Replacements in an antibody Fv against a subtilase-like protein

The target is a subtilase-like protein from Mesangiospermae: MAQKGTSTVGAGDEEARVHIVYTQPPEEEPEAYHVRTLTSVLGSEEAAREALIYSYSAAANGFSAKLTPKQVVDISNQPGVLQVTPSQNLQLH

The starting Fv, with heavy (H:) and light (L:) chains each numbered sequentially, is: VH: DVHLQESGPGLVKPSQSLSLTCYVTGYSIISDLELTWIRQFPGNKLEWMGYIGPADVLYYNPSLKNRISITRDTSKNQFFLKLNSVTAEDTASYYCAAYFPKGKEITTYWGQGTTLTVSS VL: QIVLTQSPAIMSASPGEKVTLTCSASSTVSIYGMYWYQQKPGSSPKLWIYSASNLASGVPARFSGSGSGTSYSLTISSLEAEDGASYFCHQTYQTPATFGGGTKLEIK

Predicted starting complex, target first:
Amino acid sequence: MAQKGTSTVGAGDEEARVHIVYTQPPEEEPEAYHVRTLTSVLGSEEAAREALIYSYSAAANGFSAKLTPKQVVDISNQPGVLQVTPSQNLQLH
Amino acid sequence: DVHLQESGPGLVKPSQSLSLTCYVTGYSIISDLELTWIRQFPGNKLEWMGYIGPADVLYYNPSLKNRISITRDTSKNQFFLKLNSVTAEDTASYYCAAYFPKGKEITTYWGQGTTLTVSS
Amino acid sequence: QIVLTQSPAIMSASPGEKVTLTCSASSTVSIYGMYWYQQKPGSSPKLWIYSASNLASGVPARFSGSGSGTSYSLTISSLEAEDGASYFCHQTYQTPATFGGGTKLEIK
Repeated sequence: MAQKGTSTVGAGDEEARVHIVYTQPPEEEPEAYHVRTLTSVLGSEEAAREALIYSYSAAANGFSAKLTPKQVVDISNQPGVLQVTPSQNLQLH
Repeated sequence: DVHLQESGPGLVKPSQSLSLTCYVTGYSIISDLELTWIRQFPGNKLEWMGYIGPADVLYYNPSLKNRISITRDTSKNQFFLKLNSVTAEDTASYYCAAYFPKGKEITTYWGQGTTLTVSS
Repeated sequence: QIVLTQSPAIMSASPGEKVTLTCSASSTVSIYGMYWYQQKPGSSPKLWIYSASNLASGVPARFSGSGSGTSYSLTISSLEAEDGASYFCHQTYQTPATFGGGTKLEIK
């Protein structure tokens, strides 16, 4: 795992960390949309709900979730996903 | 019972900055809240100013983007609004409002508002 | 940004009448992002209807909300004197969130 570019050797590239996923405005109930989007990447609704931290609804289109680096790449390619950024909390390695 | 209350200077001179505080009582984990600053002009028009949500997600109204800052301090149970370079057109009543989803029901809590006058 | 238009700005009606307030959006808004607020003079706005059609806690059953897409309405089935207020539609569907200009409902 030394070959992966995080601050930790081995496990860091596969470790899930909090990200903010910005999306287009949903036409359905926001949390349902967020769970469906995560399910497409994580493989099951159970995994999606475990990874989901918060579904924003009041003025923000998106959600926060724990995602591995590979999952970040995969979810960035999902229809309706505009941007994926690390949570600011991850800057305190 | 959740309660929000705004506090600010009441009067600010043009070109100065205004700073407002939103005090939250009856709820101790404000890092979980979606909080919005809203102002109401003379003539009753409402303007959404900006938003802070969990994980410090921030959105600002583009009309205010270069002048506005929204922050929170979880240890004080407070949210803050700063608006730079004010003019008479910033004279309004300022509100903080929190969205409080509880199950499938949506509740909002608004402060009573605080009036800001920008005058020489 | 999505512009919400409420017209007329002032409406008058008598107790017992059915009143319908309208809100037009410049582009589609999901029902899940459409809200109505009631505001009386000297008070902050109060959530009245959320998700287009759900009454907030404590709102009398004579109120209802409906609509989809670009056309939303708030209806009072039989007007009461206490219903005199300004009513604002509000959308959180697309950032920046916006409010309509409001309709002031005056009781004759």

However plausible they seem, all structures and binding effects here are computed, not measured.

The first trial replaces H:Tyr59 with Leu, H:Tyr99 with Phe and H:Phe100 with Pro. H:Tyr59 rests on target Tyr22, H:Tyr99 rests on target Ala58, and H:Phe100 has no steady contact. Which way does affinity shift?

Upward, by prediction, and the variant becomes the baseline. The pose shifts: H:Leu59 lies against target Ala59 and Ala60, H:Phe99 stays on Ala58, and H:Pro100 makes no lasting contact. H:Asp32 and H:Ala55 also reach target Tyr54 and Ile20, respectively. Nonpolar side chains plausibly suit the run of alanines, but no single replacement can take the credit.

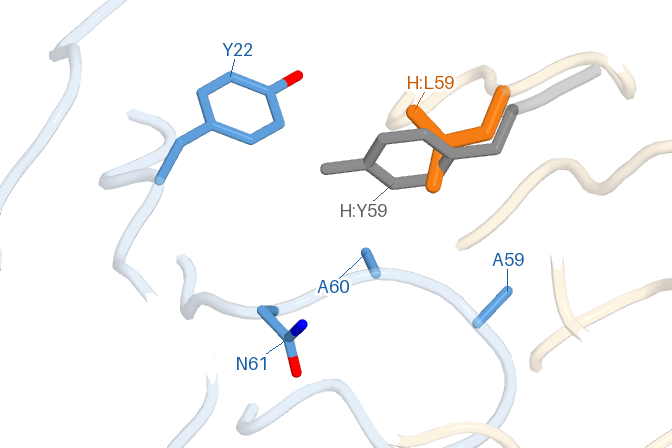
H:Tyr59 to Leu near target Tyr22, Ala59 and Ala60, with the old side chain gray, the new one orange and the target blue. Here and below, any dashes link polar atoms that lie close in one sampled model; a bond that most other predictions lack is treated as absent in the text.

The next trial changes H:Ile29 to Asn and H:Gly53 to Ala. The isoleucine has no steady target contact, and the glycine grazes target Tyr56. How should the variant rank against the baseline?

Above it in predicted binding, so both replacements are carried forward. H:Ala53 packs against target Tyr56 and H:Tyr51 gains a hydrogen bond to the backbone of target Ala60, although H:Asp32 loses its hold on target Tyr54. The added methyl may fill a small gap, but an indirect contribution from H:Asn29 cannot be excluded.

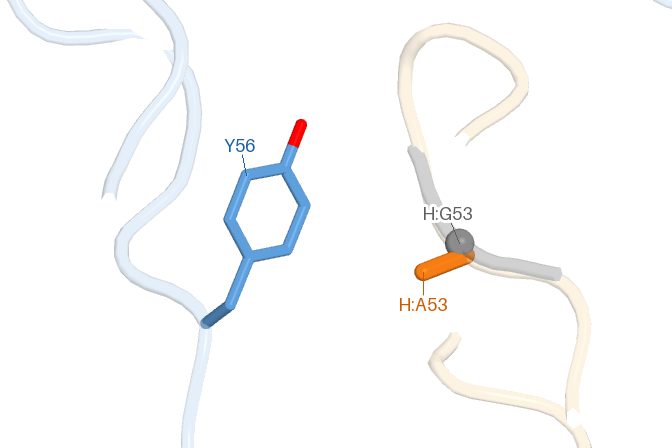
H:Gly53 to Ala beside target Tyr56.

H:Phe99, in CDR-H3, covers target Ala58. Is H:Phe99 to Ser expected to enhance or reduce affinity?

It is expected to reduce it, and the baseline stays. Serine only brushes target Tyr54 and Ala58. A short polar side chain probably cannot supply the nonpolar cover that the ring gives.

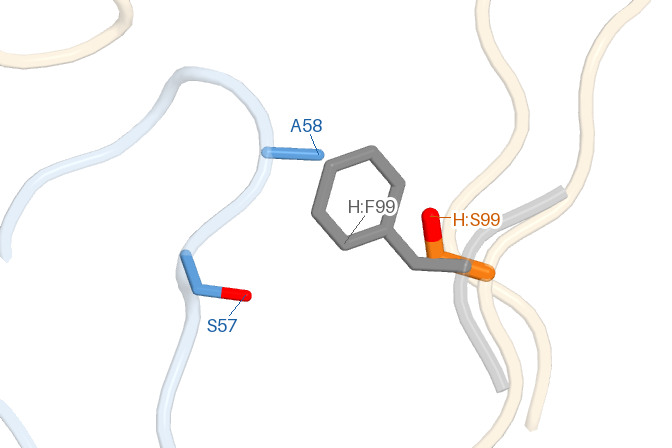
H:Phe99 to Ser near target Ser57 and Ala58.

Now take H:Tyr51 to Trp, H:Ala53 to Phe and L:Tyr32 to Lys. H:Tyr51 spans target Ala58 to Ala60 and bonds to the Ala60 backbone, H:Ala53 meets target Tyr56, and L:Tyr32 lies along target Glu28, Glu29 and Pro30. Would this variant outcompete the baseline?

No, it is predicted to lose by a wide margin and is dropped. It has no reliable pose from which to read contacts. Larger rings could crowd CDR-H2, and lysine removes an aromatic surface, but this trial cannot separate those effects.

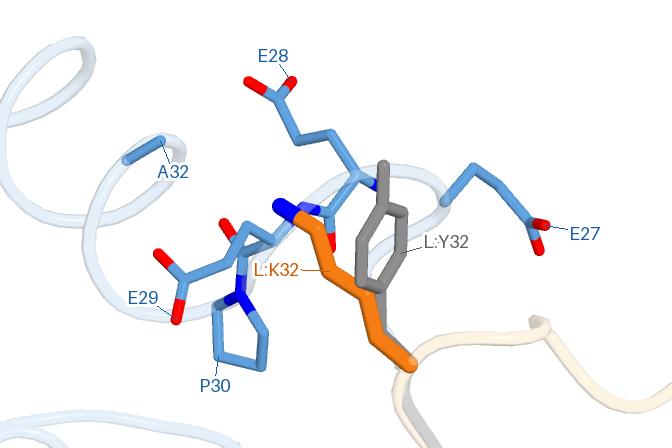
L:Tyr32 to Lys, laid onto the baseline pose, near target Glu27 to Pro30.

Another trial combines H:Val57 to Pro, H:Leu59 to Ile and L:Thr92 to Ile. The valine touches target Ile20 and Tyr56, the leucine touches Ala59 and Ala60, and the threonine touches Ala58 while hydrogen bonding to the Ser57 backbone. In which direction does affinity move?

Downward in the prediction, so none is kept. H:Pro57 retains both partners, but H:Ile59 reaches only target Ala60 and L:Ile92 lacks the hydrogen bond. New contacts form elsewhere with target Ser87 and Tyr54, apparently without making up for these losses and for looser CDR-H2 packing.

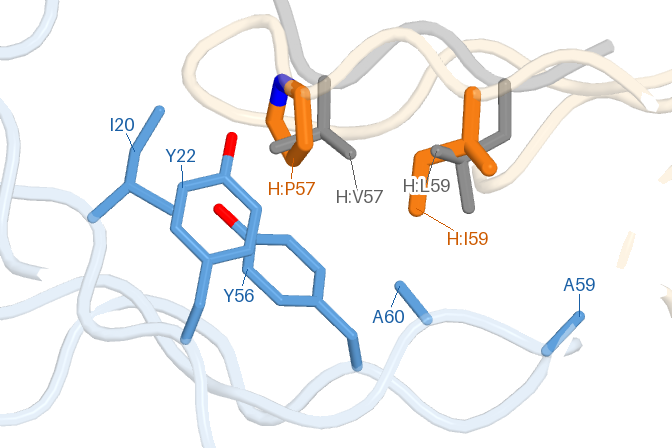
H:Val57 to Pro and H:Leu59 to Ile near target Ile20, Tyr56, Ala59 and Ala60.

L:Tyr32 to Lys is now tried alone, where the tyrosine lies along target Glu28, Glu29 and Pro30. Where should it rank against the baseline?

Far below in modelled binding, and the tyrosine stays. Lysine forms a salt bridge with target Glu29, but the pose shifts and the heavy chain loses contacts with target Ile20, Tyr56 and Ala59. An exposed charge pair seems a poor substitute for a broad ring, even beside an acidic stretch.

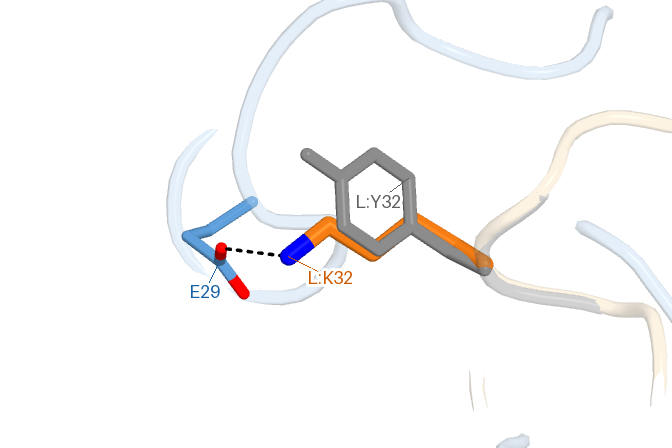
L:Tyr32 to Lys beside target Glu29, with the old binder laid onto the new pose.

Consider H:Asp32 to Asn with H:Pro54 to Asp. H:Asp32 skims target Tyr54, while H:Pro54 packs against target Tyr54 and Tyr56 and bonds to the latter through its backbone. Should the pair enhance or reduce affinity?

A reduction is expected, and the pair is discarded. H:Asn32 remains peripheral. H:Asp54 keeps the backbone bond and the Tyr54 contact and adds a hydrogen bond to target Ser64, but stops packing on Tyr56. Proline's nonpolar ring may suit these aromatic neighbours better than a carboxylate does.

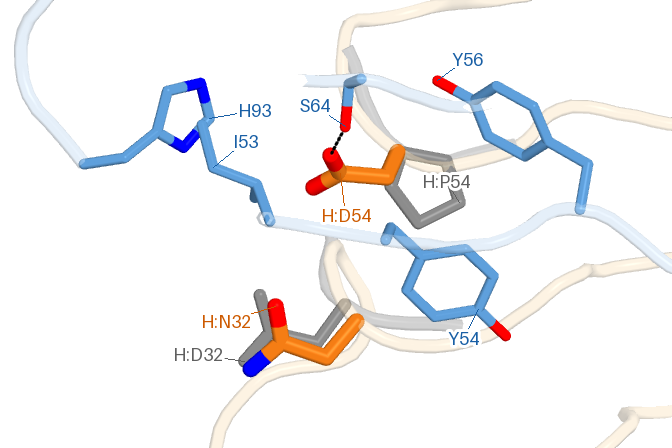
H:Pro54 to Asp and H:Asp32 to Asn near target Tyr54, Tyr56 and Ser64.

The next replacement is L:Tyr32 to Thr, again at the ring that rests on target Glu28 to Pro30. Would it outcompete the baseline?

No, it is predicted to fall far behind and is not kept. Threonine hydrogen bonds to the backbone of target Pro26, but the ring's packing is gone, and L:Tyr93 no longer packs on target Glu27. As with lysine, a new polar contact seems unable to replace the lost surface.

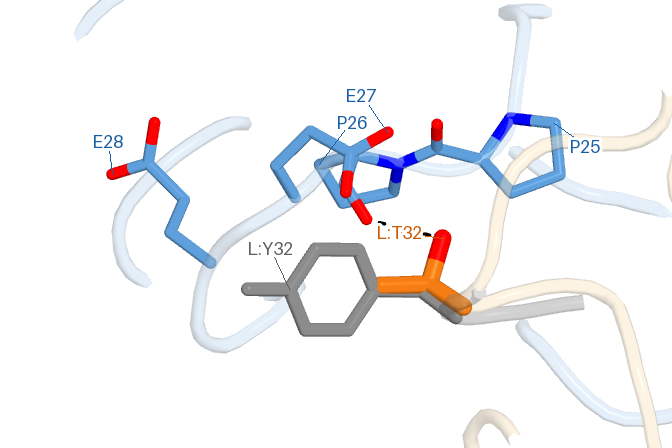
L:Tyr32 to Thr near target Pro25 to Glu28, with the old binder laid onto the new pose.

Now come H:Asp56 to Glu, L:Tyr93 to Trp and L:Thr95 to Lys. The aspartate grazes target Asn89. The tyrosine packs on target Pro25 and Glu27, bonding to Glu27 and, through its backbone, to Asn61. The threonine bonds to the target Ala59 backbone. Which way does affinity go?

Downward, as computed, leaving the baseline unchanged. H:Glu56 stays marginal, L:Trp93 lies on target Pro25 and Pro26 without either hydrogen bond, and L:Lys95 bonds to the target Ala58 backbone instead. Contacts around H:Glu34 also rearrange. Losing the tyrosine's bonds is a plausible cause, though not an isolated one.

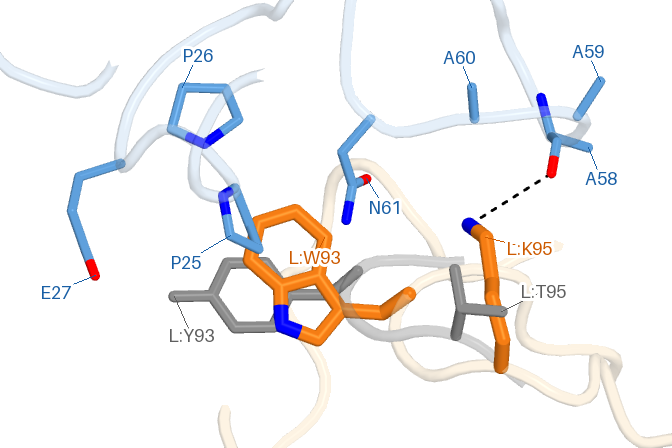
L:Tyr93 to Trp and L:Thr95 to Lys near target Pro25 to Glu27 and Ala58 to Asn61.

Another trial pairs L:Ser30 to Asp with L:Tyr93 to Leu. The serine brushes target Pro26 and Glu27, while the tyrosine engages Pro25, Glu27 and Asn61. How should the variant rank?

Far below the baseline in predicted binding, so it is set aside. No dependable pose emerges. Leucine lacks the ring and its hydroxyl, and aspartate brings negative charge toward target glutamates; either could be responsible.

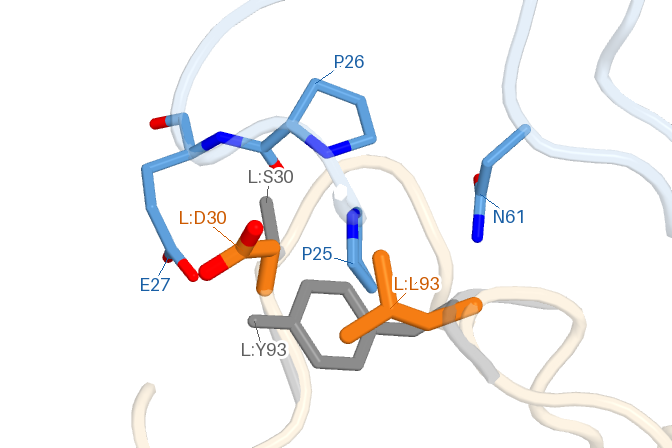
L:Tyr93 to Leu and L:Ser30 to Asp, laid onto the baseline pose, near target Pro25 to Glu27 and Asn61.

Take H:Glu34 to His, H:Pro54 to Val and L:Ser30 to Arg. H:Glu34 hydrogen bonds to target Tyr54, Ser57 and Ala58 and also lies against Tyr56. H:Pro54 meets both of those tyrosines, and L:Ser30 skims target Pro26 and Glu27. Is the set expected to enhance or reduce affinity?

It is expected to reduce it sharply and is not retained. The pose is too uncertain to interpret. Histidine is unlikely to reproduce a carboxylate's several hydrogen bonds, but the other replacements may also matter.

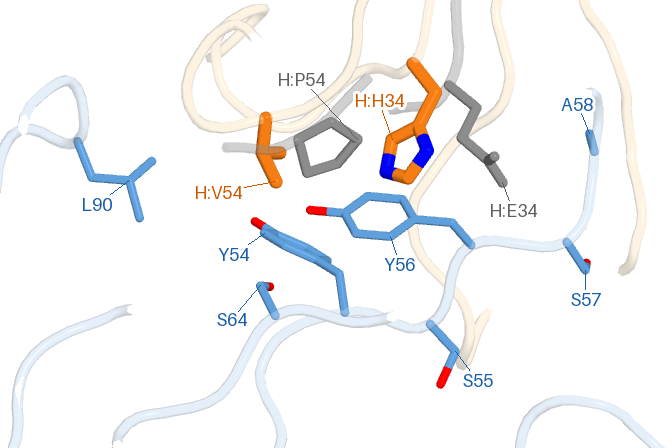
H:Glu34 to His and H:Pro54 to Val near target Tyr54 to Ala58.

H:Asp56 makes only glancing contact with target Asn89. Would H:Asp56 to Gln outcompete the baseline?

Plausibly not; the predictions look evenly matched, and the aspartate stays. Glutamine just reaches target Gln88 and Leu90. This position probably lies too near the rim for its charge to count for much.

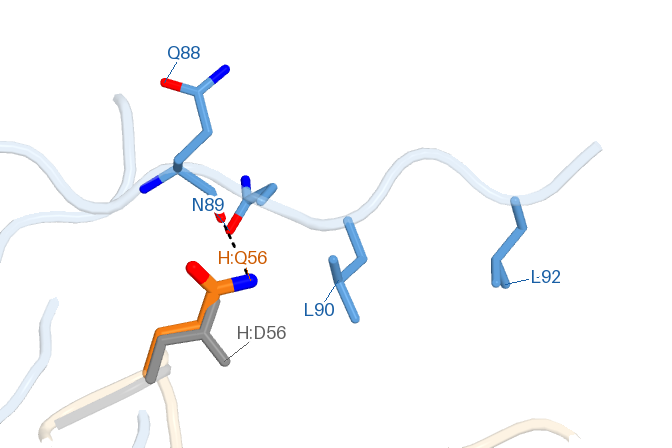
H:Asp56 to Gln near target Gln88, Asn89 and Leu90.

H:Ala55, in CDR-H2, touches target Ile20. In which direction does H:Ala55 to Tyr shift affinity?

Upward, by prediction, and this becomes the baseline. The tyrosine packs against target Val18, Ile20, Ile53 and Ser64, although H:Glu34 loses a hydrogen bond to target Ser57. The ring likely covers a largely hydrophobic strand surface that alanine is too short to span.

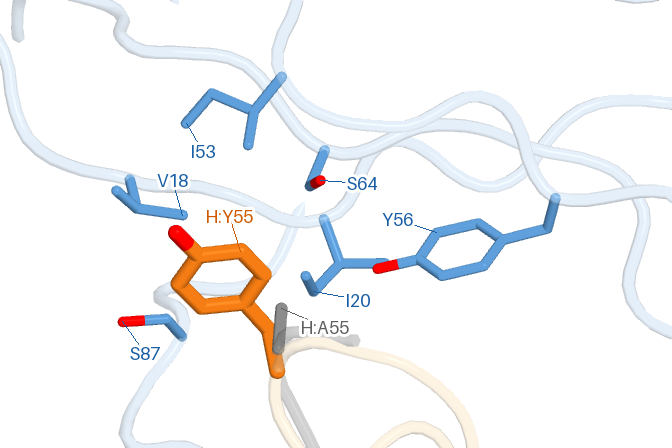
H:Ala55 to Tyr near target Val18, Ile20, Ile53 and Ser64.

L:Thr92 touches target Ala58 and bonds to the Ser57 backbone. Where should L:Thr92 to Glu rank against the baseline?

Below it in modelled binding, so threonine stays. Glutamate keeps the Ala58 contact but loses the bond, as isoleucine did. H:Glu34 also stops packing on target Ala58, and L:Tyr93 on target Glu27. A compact side chain with a hydroxyl appears to fit best here.

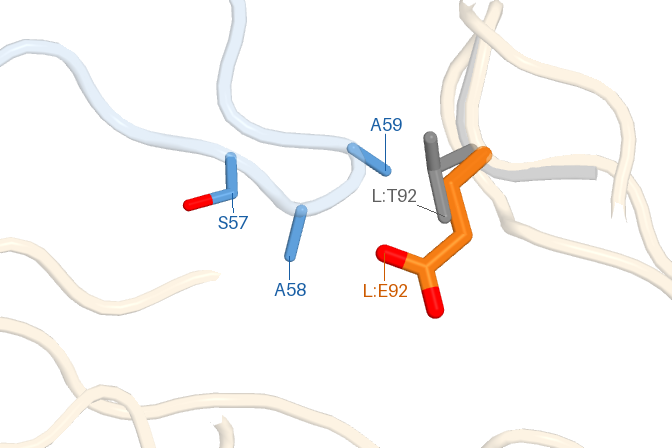
L:Thr92 to Glu near target Ser57 to Ala59.

Now combine H:Pro100 to Phe, H:Pro101 to Val and L:Gln94 to Gly. H:Pro100 grazes target Tyr54, and the other two have no steady contact. Should these enhance or reduce affinity?

They are expected to do neither, and the baseline stands. H:Val101 brushes target Ser57, while H:Phe100 and L:Gly94 have no lasting partner. H:Phe99 gains contact with target Ser57 as L:Thr95 loses its bond to target Ala59. The replaced side chains probably contribute little directly.

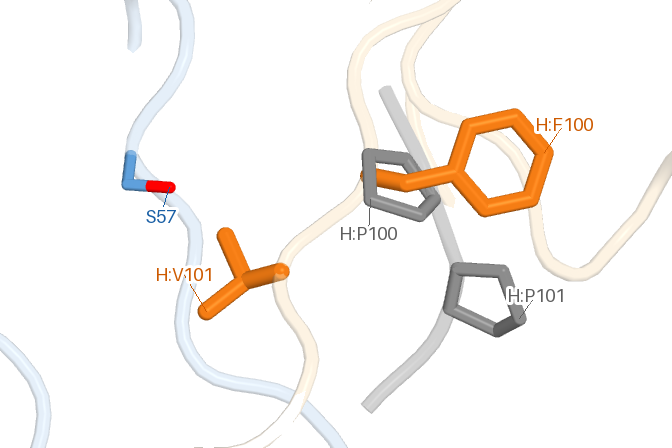
H:Pro100 to Phe and H:Pro101 to Val near target Ser57.

The best design overall carries H:Ile29 to Asn, H:Gly53 to Ala, H:Ala55 to Tyr, H:Tyr59 to Leu, H:Tyr99 to Phe and H:Phe100 to Pro, with the light chain unchanged. It is predicted to bind far better than the start, with a confidently modelled interface.

Its sequence is: VH: DVHLQESGPGLVKPSQSLSLTCYVTGYSNISDLELTWIRQFPGNKLEWMGYIAPYDVLLYNPSLKNRISITRDTSKNQFFLKLNSVTAEDTASYYCAAFPPKGKEITTYWGQGTTLTVSS VL: QIVLTQSPAIMSASPGEKVTLTCSASSTVSIYGMYWYQQKPGSSPKLWIYSASNLASGVPARFSGSGSGTSYSLTISSLEAEDGASYFCHQTYQTPATFGGGTKLEIK

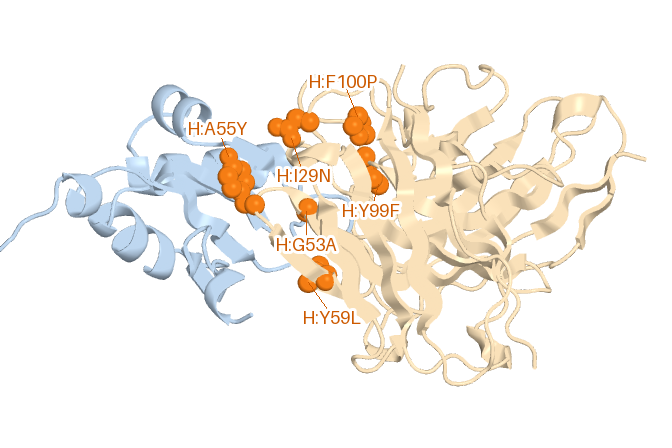
The whole final complex, with the target pale blue, the binder pale orange and side chains that differ from the start as orange spheres.

The predictions favor nonpolar cover for target Tyr54 to Ala60, supplied by H:Tyr51, a small H:Ala53, H:Pro54, H:Val57, H:Leu59 and an aromatic H:Phe99. They also favor a large ring, H:Tyr55, over target Val18, Ile20 and Ile53. The polar groups of H:Glu34, L:Thr92 and L:Thr95 meet the backbone of target Ser57 to Ala59, and L:Tyr32 and L:Tyr93 cover the acidic stretch from target Pro25 to Pro30.

The clearest things to avoid, by these predictions, are trading L:Tyr32 for a charged or small polar residue, shrinking H:Phe99 to serine and putting an acid in place of L:Thr92. Variants that replace H:Glu34, H:Tyr51, H:Pro54 or L:Tyr93 are also disfavored, though only combinations are tried. H:Asp56, H:Pro100, H:Pro101 and L:Gln94 appear more tolerant.